# Editing an antibody against ribosomal protein S6

The target is 30S ribosomal protein S6 from Phascolarctobacterium: MRKEYEMVFIVKPIEKKQFEVAIQKIENIITDNGDDIKVTERWGKKHIAYQINGFNEGLFAFIIFQAEDKTVKNLEKMINHTDEIIQNMIIRKEMESSKQLYRLK

The starting binder is an antibody Fv: VH: EVQLVESGGGLVKPGGSLRLSCAASGYNFGLYFLHWVRQAPGKGLEWIGYILPGLYFVHYNEKFKTRFTISVDKAKNSAYLQMNSLRAEDTAVYYCTRAPGVRSSFDYWGQGTLVTVSS VL: DIQMTQSPSSLSASVGDRVTITCRASEDVENHLAWYQQKPGKVPKLLIYDANKLKTGVPSRFSGTGSGTDYTLTISSLQPEDVATYFCQQYVLLDATFGQGTKLEIK

Predicted complex (target, then binder):
């Protein structure tokens, strides 16, 4: 059964090309499973309260998608092997509360 | 039970600094957005900014971003609002409140802590 | 930056009256709109989220309607305990913004 998810992820602020590649990888995993992307937003460069891997800024993106749970597992696997993605959080939307899934690298 | 408890308010002279704390309990601190909102006496609510503790990302209302800094101590399940160069118009009750997602309303509020900026 | 404008700024009504409060956004907020109640001396409390969804534990006399830029909070039969200031808030963008508030009093 497909559920709605919100995802925020952070890419190293080195090259915009890496940012676009990371967005495309995530979108491809969602669409390759036959799932739907509702929104993709590029939030751009933003400050991080504490340094992550020596970075105090990152390139932020936000995606809303509707997918099966296995798509989320596939996203987690890809993110775990993608050095340019330094943090992410995936939130499953429900009525008054969300069950939150996220991965720190 | 979800609880948010603000502290650190008080009287400060114009130009001074003050650090507010928000102690969170009853939920996974890293997974929810924590927002700061203020309310001047007899006035409306004004959003200051947020932090997502699990990702350490922070965002500010442009009005405040040069004078106010939001931070966290994940080990203490606490967020902080550092306020510098305070002015009389910064006199307000300061609340911390949480949101479960990016496009989400504020589901739990602290009791607030009063900051008075006066000579 | 999305501006939120509430009408009226204040009103007085009698117990049992139907009360409506409106909130207009400067841009489409896509039903990402909440209503809060703040009783005198108390903290804000969420009543309605996503324009029309009632928070658990909120009396059914409260309802929300609207879409796009125009939203309405309705109290179908005003009760004495509903004396409060009511705020709308949008959350479609990174920046949350609140309406200026509507004070509701009992005649």
């Amino acid at each position: 059964m497909r559920k709605e998810y919100e995802m925020v992820f952070i890419v190293k602020p080195i090259e915009k090309k890496q940012f676009e590649v990371a967005i495309q990888k995530i979108e491809n995993i969602i669409t390759d499973n036959g799932d739907d992307i509702k929104v993709t937003e590029r939030w751009g460069k933003k400050h991080i309260a504490y340094q992550i891997n020596g970075f105090n800024e990152g390139l932020f993106a936000f995606i809303i998608f509707q997918a099966e749970d296995k798509t989320v597992k596939n996203l987690e696997k890809m993110i775990n092997h993608t050095d340019e993605i330094i943090q992410n959080m995936i939130i499953r939307k429900e009525m008054e509360s969300s069950k939150q899934l996220y991965r720190l690298k | 039970e979800v609880q948010l408890v603000e502290s650190g308010g008080g009287l400060v002279k114009p130009g001074g600094s003050l650090r507010l704390s928000c102690a969170a309990s009853g939920y996974n601190f890293g997974l929810y957005f924590l927002h700061w909102v203020r309310q001047a006496p007899g006035k409306g609510l004004e959003w200051i900014g947020y932090i997502l503790p699990g990702l350490y990302f922070v965002h500010y209302n442009e009005k405040f971003k040069t004078r106010f800094t939001i931070s966290v101590d994940k080990a203490k399940n606490s967020a902080y609002l550092q306020m510098n160069s305070l002015r009389a118009e910064d006199t307000a009750v300061y609340y911390c409140t949480r949101a479960p997602g990016v496009r989400s309303s504020f589901d739990y509020w602290g009791q607030g802590t009063l900051v008075t900026v006066s000579s | 930056d999305i501006q939120m404008t509430q009408s009226p700024s204040s009103l007085s009504a009698s117990v049992g009256d139907r009360v409506t409060i409106t909130c207009r956004a400067s841009e489409d907020v896509e039903n990402h709109l909440a209503w809060y109640q703040q009783k005198p001396g108390k903290v804000p409390k969420l009543l309605i989220y996503d324009a029309n969804k009632l928070k658990t534990g909120v009396p059914s006399r409260f309802s929300g309607t609207g879409s796009g830029t125009d939203y309405t909070l309705t109290i179908s039969s005003l009760q004495p305990e509903d004396v409060a200031t009511y705020f709308c808030q949008q959350y479609v963008l990174l920046d949350a913004t609140f309406g200026q508030g509507t004070k509701l009093e009992i005649k």

The site is a sheet face where target Val8, Ile10, Trp43, Phe60, Phe62, Met89 and Ile91 form a hydrophobic surface beside acidic Glu6 and Glu41. Two target loops border it, one carrying Ala49 and Tyr50, the other Lys93, Met95 and Glu96. Numbering is sequential along each chain and follows no antibody scheme.

All structures and binding outcomes here are computed predictions, and none comes from an experiment. Each round edits the parent, meaning the best design so far, and is compared with it.

## Round 1: Heavy-chain Ile51Gln, Pro100Tyr and Asp107Gln

These edits score about level with the parent and are dropped. Heavy-chain Gln51 only grazes target Ala49 and Tyr50, while heavy-chain Tyr100 and Gln107 brush the target's Met95 loop. No firm contact forms, and heavy-chain Leu55 loses its packing against target Asn88.

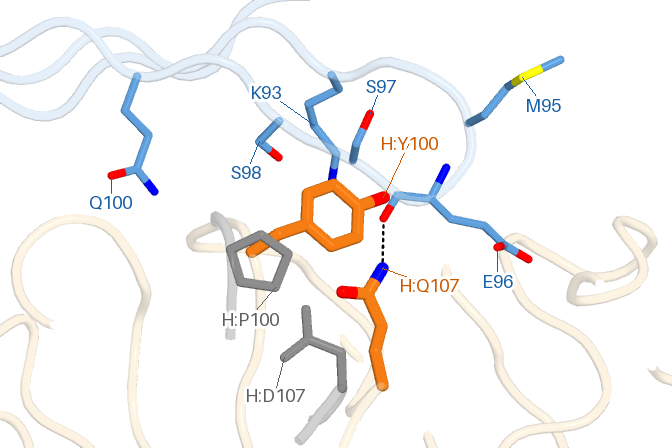
Heavy-chain Pro100Tyr and Asp107Gln, with old side chains gray, new ones orange, and target residues including Met95, Glu96 and Gln100 blue. Throughout, dashed lines are the polar contacts of just the one model drawn; the text goes by what most predictions agree on, which may be fewer bonds.

## Round 2: Light-chain Tyr49Ile

Predicted binding is essentially unchanged, so the parent stays. The framework tyrosine rests against target Met95 and Glu96, whereas isoleucine scarcely reaches Glu96. That packing appears dispensable in this parent.

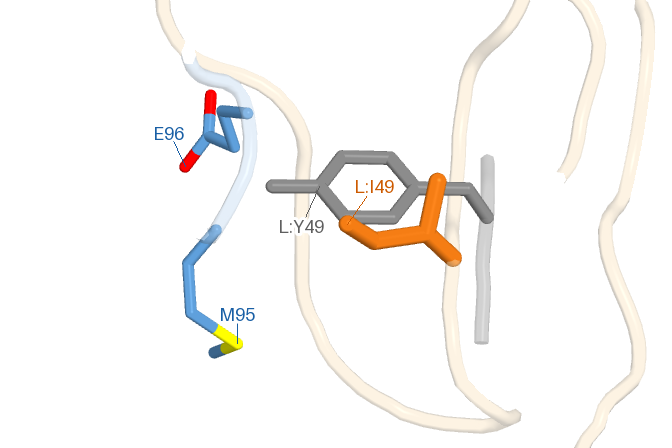
Light-chain Tyr49Ile beside target Met95 and Glu96.

## Round 3: Heavy-chain Tyr56Gly

This variant scores far above the parent and replaces it. In CDR-H2, glycine gives up the tyrosine's packing against target Ala49 and Tyr50, keeps the backbone-to-backbone hydrogen bond with Ala49, and adds a backbone bond to Tyr50. Heavy-chain Pro53, Gly54 and Lys74 also gain hydrogen bonds to target Tyr50, while heavy-chain Val72 loses one. Removing the bulky ring probably lets the target's tyrosine settle against the binder's backbone.

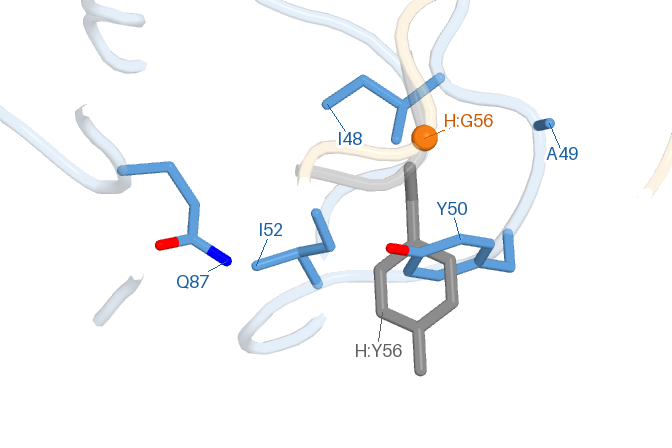
Heavy-chain Tyr56Gly with target Ile48, Ala49, Tyr50, Ile52 and Gln87.

## Round 4: Light-chain Leu54Met

The edit is expected neither to help nor to hurt, and is not kept. This CDR-L2 leucine only skims target Glu96, and methionine makes no lasting contact, as fits a peripheral position.

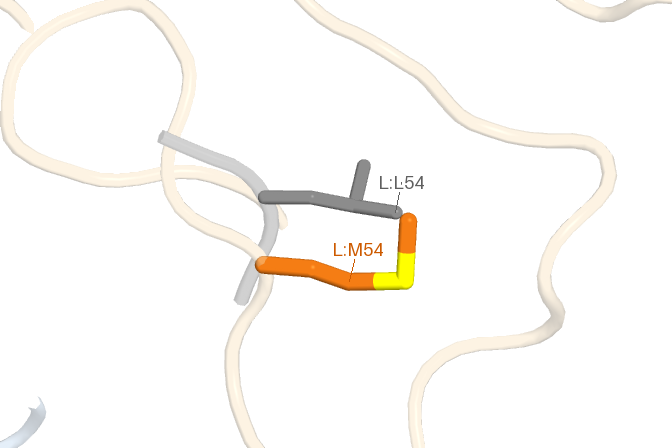
Light-chain Leu54Met, with no target residue near enough to draw.

## Round 5: Heavy-chain Val102Ile, light-chain Thr56Val and Leu94Val

Together these score far below the parent, which stands. Heavy-chain Ile102 keeps its backbone bond to target Glu6, but trades packing against target Trp43 for Glu6, Val8 and Met89. Light-chain Val94 still meets Trp43. Light-chain Val56, lacking threonine's hydroxyl, loses both side-chain and backbone hydrogen bonds to target Glu96. That loss may matter, but no edit is tested alone.

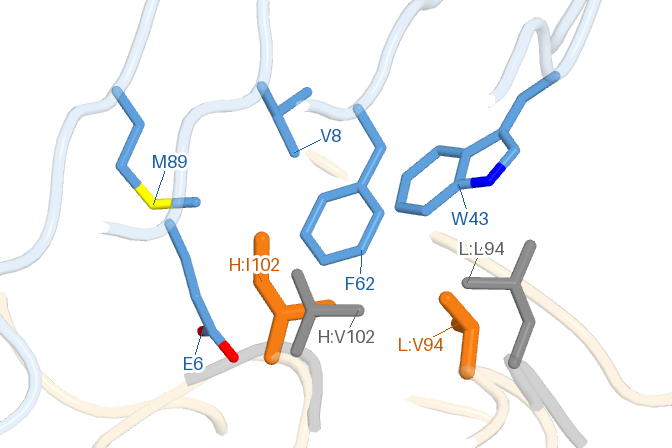
Heavy-chain Val102Ile and light-chain Leu94Val with target Glu6, Val8, Trp43, Phe62 and Met89.

## Round 6: Heavy-chain Gly101Leu

This edit is expected to hurt and is set aside. The CDR-H3 glycine has only faint contact with target Glu6 and Ile91, whereas leucine presses against target Phe62. The binder shifts, however, and heavy-chain Gly54 and Gly56 lose their backbone bonds to target Tyr50, which may outweigh the new packing.

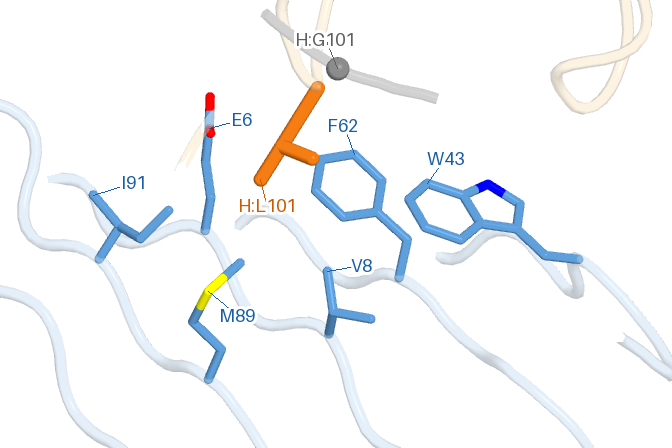
Heavy-chain Gly101Leu near target Glu6, Phe62 and Ile91, with the old binder laid onto the new pose.

## Round 7: Heavy-chain Leu31Trp

The variant roughly ties with the parent, so leucine stays. In CDR-H1, leucine lies against target Gln100 and bonds to it through the backbone. Tryptophan leans on target Leu101 instead, apparently an even exchange.

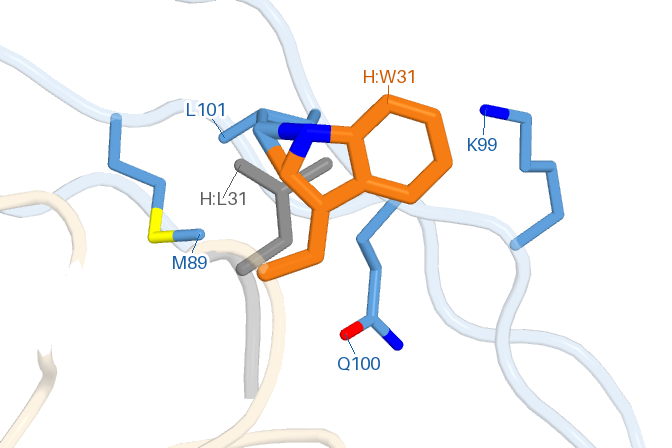
Heavy-chain Leu31Trp with target Met89, Lys99, Gln100 and Leu101.

## Round 8: Heavy-chain Leu31Ser and Ser104Asp, light-chain Thr56Tyr

The combination scores far below the parent and is discarded. In the parent, heavy-chain Leu31 and Ser104 hydrogen-bond to target Gln100 and Lys93 respectively, and light-chain Thr56 to target Glu96. The variant cannot be placed reliably on the target, so its contacts cannot explain the drop.

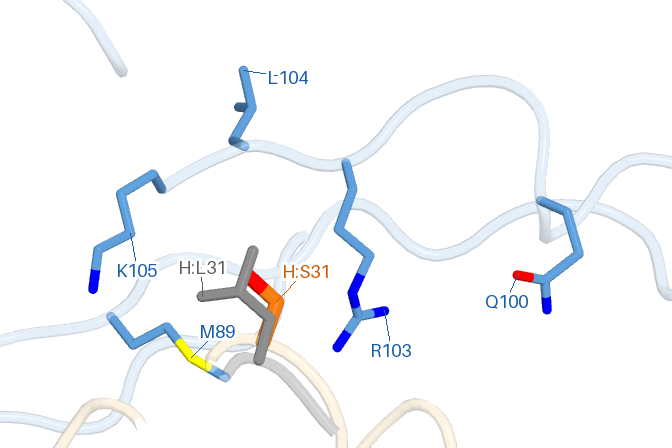
Heavy-chain Leu31Ser with target Met89, Gln100 and Leu104.

## Round 9: Heavy-chain Phe57Leu and Gly101Leu, light-chain Leu94Phe

This set is expected to help, and all three edits carry forward. Heavy-chain Leu57 retains contact with target Trp43, Lys46 and Phe60, and light-chain Phe94 stays against Trp43. In a shifted pose, heavy-chain Leu101 nestles among target Val8, Phe62, Met89 and Ile91, although heavy-chain Pro53 and Gly54 lose their bonds to target Tyr50.

Heavy-chain Gly101Leu alone scores below the same parent, so its companions matter. They may let the leucine sit more fully on the hydrophobic sheet.

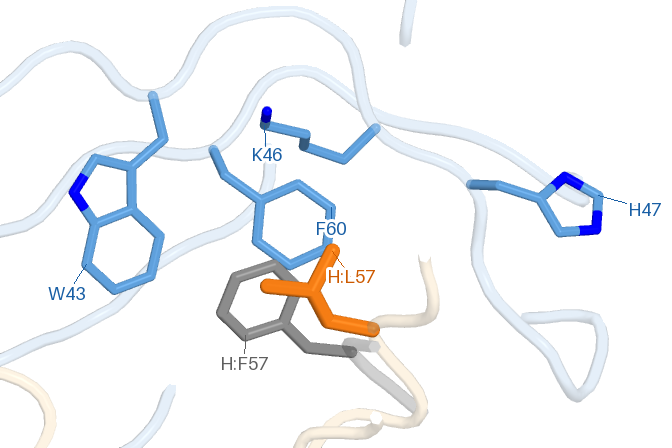
Heavy-chain Phe57Leu with target Trp43, Lys46, His47 and Phe60.

## Round 10: Heavy-chain Phe33Leu and Val58Ala, light-chain Phe94Gly

These edits are expected to hurt badly, and none is kept. Heavy-chain Leu33 and light-chain Gly94 lose the contacts that both phenylalanines make with target Trp43. Heavy-chain Ala58 keeps its backbone bond with target His47 but no longer packs against His47 or Ala49. All three side chains shrink, so lost hydrophobic contact is a likely cause.

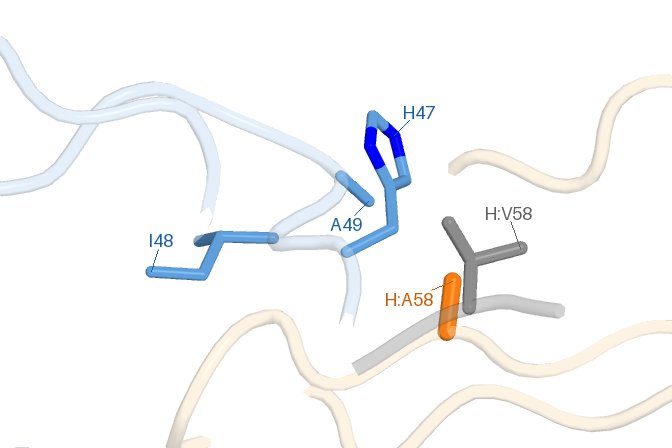
Heavy-chain Val58Ala beside target His47, Ile48 and Ala49.

## Round 11: Heavy-chain Gly54Leu, Leu57Tyr and Arg103Lys

The result scores far below the parent, which is retained. In the parent, heavy-chain Gly54 hardly meets the target, heavy-chain Leu57 covers target Trp43, Lys46 and Phe60, and heavy-chain Arg103 forms a salt bridge with target Glu41. No dependable pose emerges for the variant, leaving the cause open.

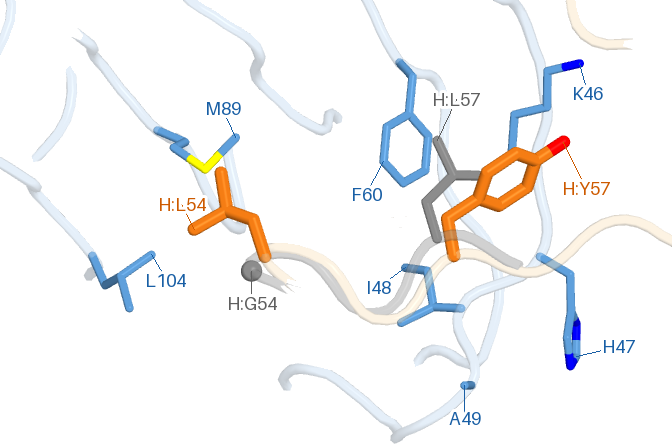
Heavy-chain Leu57Tyr and Gly54Leu near target Lys46, Phe60 and Met89, with the variant laid onto the parent's pose.

## Round 12: Heavy-chain Asn28Val, Leu55Val and Leu101Asn

This variant scores below the parent and is dropped. As the pose moves, heavy-chain Val28 loses the packing against target Tyr102, and heavy-chain Val55 exchanges target Ile10 and Phe60 for Gln87. Heavy-chain Asn101 leaves the hydrophobic patch and hydrogen-bonds to target Lys99, plausibly a poor substitute for leucine's packing.

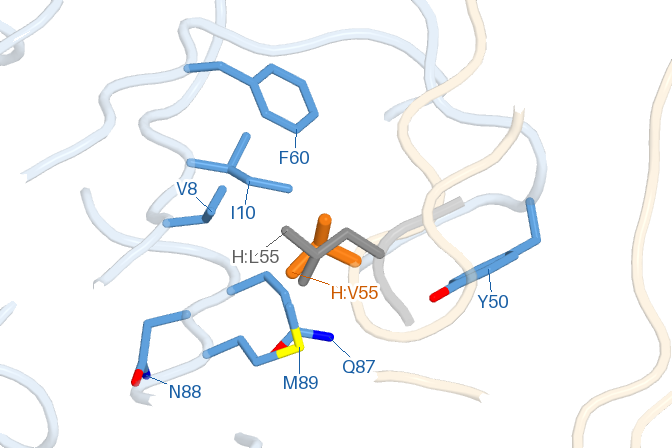
Heavy-chain Leu55Val with target Val8, Ile10, Phe60, Gln87 and Met89.

## Round 13: Heavy-chain Leu31Lys, Gly54Leu and Ser105Pro

Scoring above the parent, this variant takes its place. The pose shifts, and heavy-chain Lys31 keeps only target Met89 among the leucine's partners. Heavy-chain Leu54 also rests on Met89, and both it and heavy-chain Pro53 make backbone bonds to target Tyr50. Heavy-chain Pro105 meets target Met95, where serine has no stable contact. A better hold on both target loops may explain the gain, though no single edit can be credited.

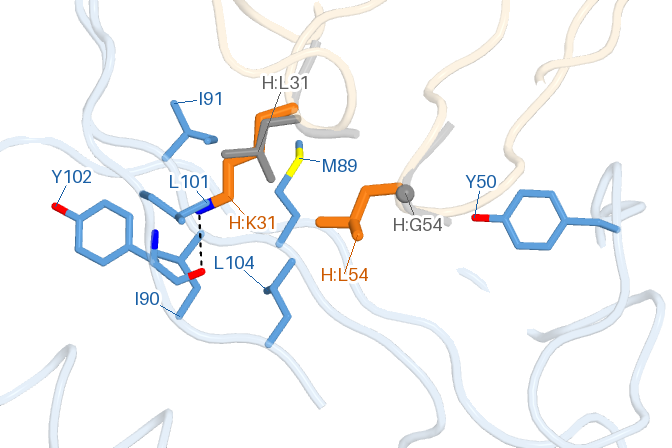
Heavy-chain Leu31Lys and Gly54Leu near target Tyr50, Met89 and Ile91, with the old binder laid onto the new pose.

## Round 14: Heavy-chain Leu52Tyr, Leu54Ala and Gly56Leu

The trio is expected to hurt greatly, so the parent stays. Both replaced leucines lie against target Met89, and the glycine pairs its backbone with target Ala49. The variant's placement is too uncertain to read. Renewed bulk at heavy-chain position 56 may crowd target Tyr50, in line with round 3, but the other edits could be responsible.

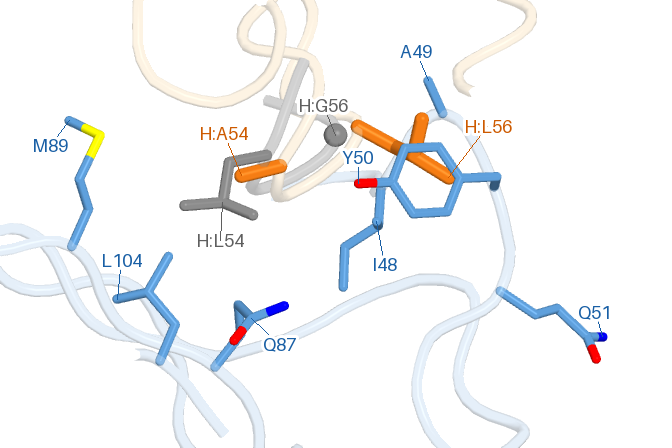
Heavy-chain Leu54Ala and Gly56Leu near target Ala49, Tyr50 and Met89, with the variant laid onto the parent's pose.

## Round 15: Heavy-chain Leu55Tyr and Leu101Phe, light-chain Phe94Tyr

These edits score far below the parent and are not adopted. Heavy-chain Tyr55 keeps target Gln87 and Met89 but loses Val8, Ile10 and Asn88. Heavy-chain Phe101 moves from target Glu6 toward Ile91, Glu94 and Met95, while light-chain Tyr94 remains on target Trp43. The binder shifts and heavy-chain Leu54 loses its bond to target Tyr50, suggesting that rings fit poorly in place of these leucines.

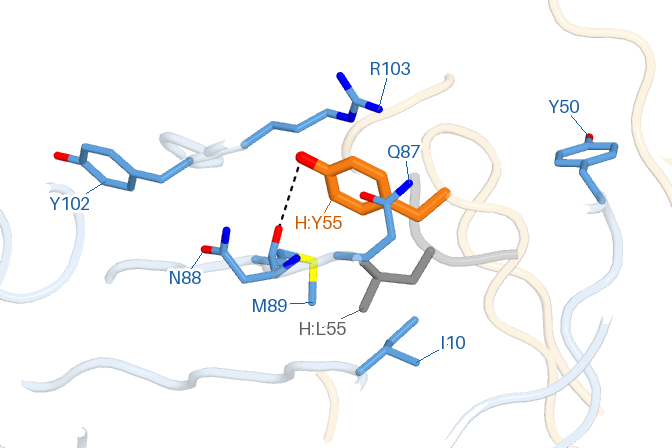
Heavy-chain Leu55Tyr with target Ile10, Tyr50, Gln87, Asn88 and Met89.

## Round 16: Light-chain Tyr49Trp

This edit is expected to hurt severely, and tyrosine stays. Tryptophan still contacts target Met95 but loses the hydrogen bond to target Glu96, and heavy-chain Lys31 and Leu55 come off target Met89. Because isoleucine is tolerated here in an earlier parent, excess bulk may matter more than the missing hydroxyl.

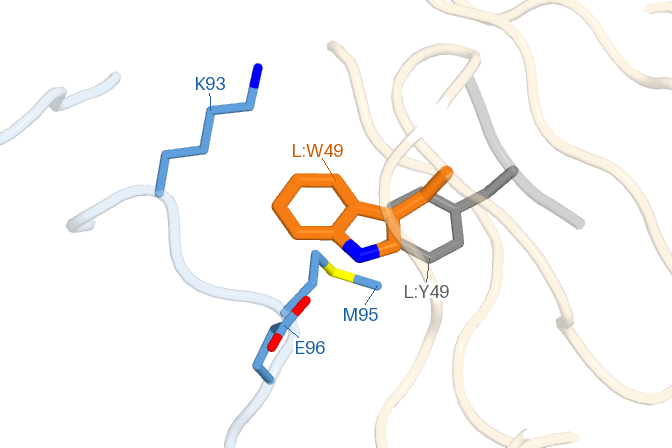
Light-chain Tyr49Trp beside target Lys93, Met95 and Glu96.

## The final design and what the target wants

The best design comes from round 13: VH: EVQLVESGGGLVKPGGSLRLSCAASGYNFGKYFLHWVRQAPGKGLEWIGYILPLLGLVHYNEKFKTRFTISVDKAKNSAYLQMNSLRAEDTAVYYCTRAPLVRSPFDYWGQGTLVTVSS VL: DIQMTQSPSSLSASVGDRVTITCRASEDVENHLAWYQQKPGKVPKLLIYDANKLKTGVPSRFSGTGSGTDYTLTISSLQPEDVATYFCQQYVLFDATFGQGTKLEIK

It carries heavy-chain Leu31Lys, Gly54Leu, Tyr56Gly, Phe57Leu, Gly101Leu and Ser105Pro, plus light-chain Leu94Phe. It scores far above the starting antibody, and its interface is predicted with confidence.

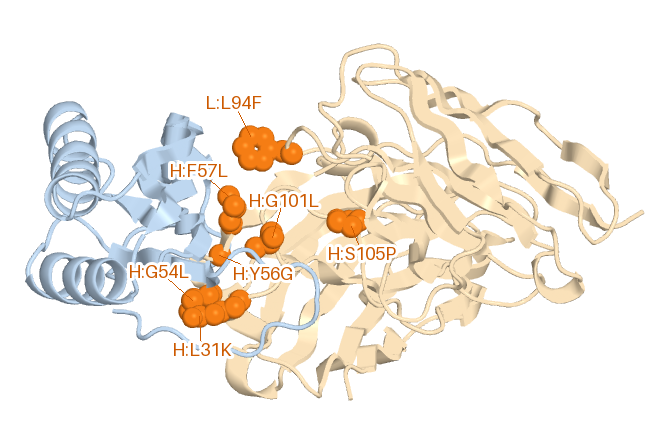
The final complex, with the target pale blue, the binder pale orange, and side chains that differ from the start as orange spheres.

The predictions most clearly favor glycine at heavy-chain position 56, with the CDR-H2 backbone hydrogen-bonded to target Ala49 and Tyr50. Around it, they favor leucines at heavy-chain 52, 54, 55 and 57, covering target Val8, Ile10, Phe60 and Met89. Heavy-chain Val102 and light-chain Phe94 supply hydrophobic contact with target Trp43, as heavy-chain Pro100 and Pro105 do with target Met95. Heavy-chain Leu101 is favored only alongside other edits.

The favored design gives acidic residues polar partners: heavy-chain Arg103 for target Glu41, the heavy-chain Val102 backbone for target Glu6, and light-chain Tyr49, Lys55 and Thr56 for target Glu96.

The predictions disfavor bulk at heavy-chain 56 and tryptophan at light-chain 49. Less certainly, because those edits come in groups, they also disfavor replacing heavy-chain Leu55, Leu101 or light-chain Thr56, and stripping away the packing around target Trp43.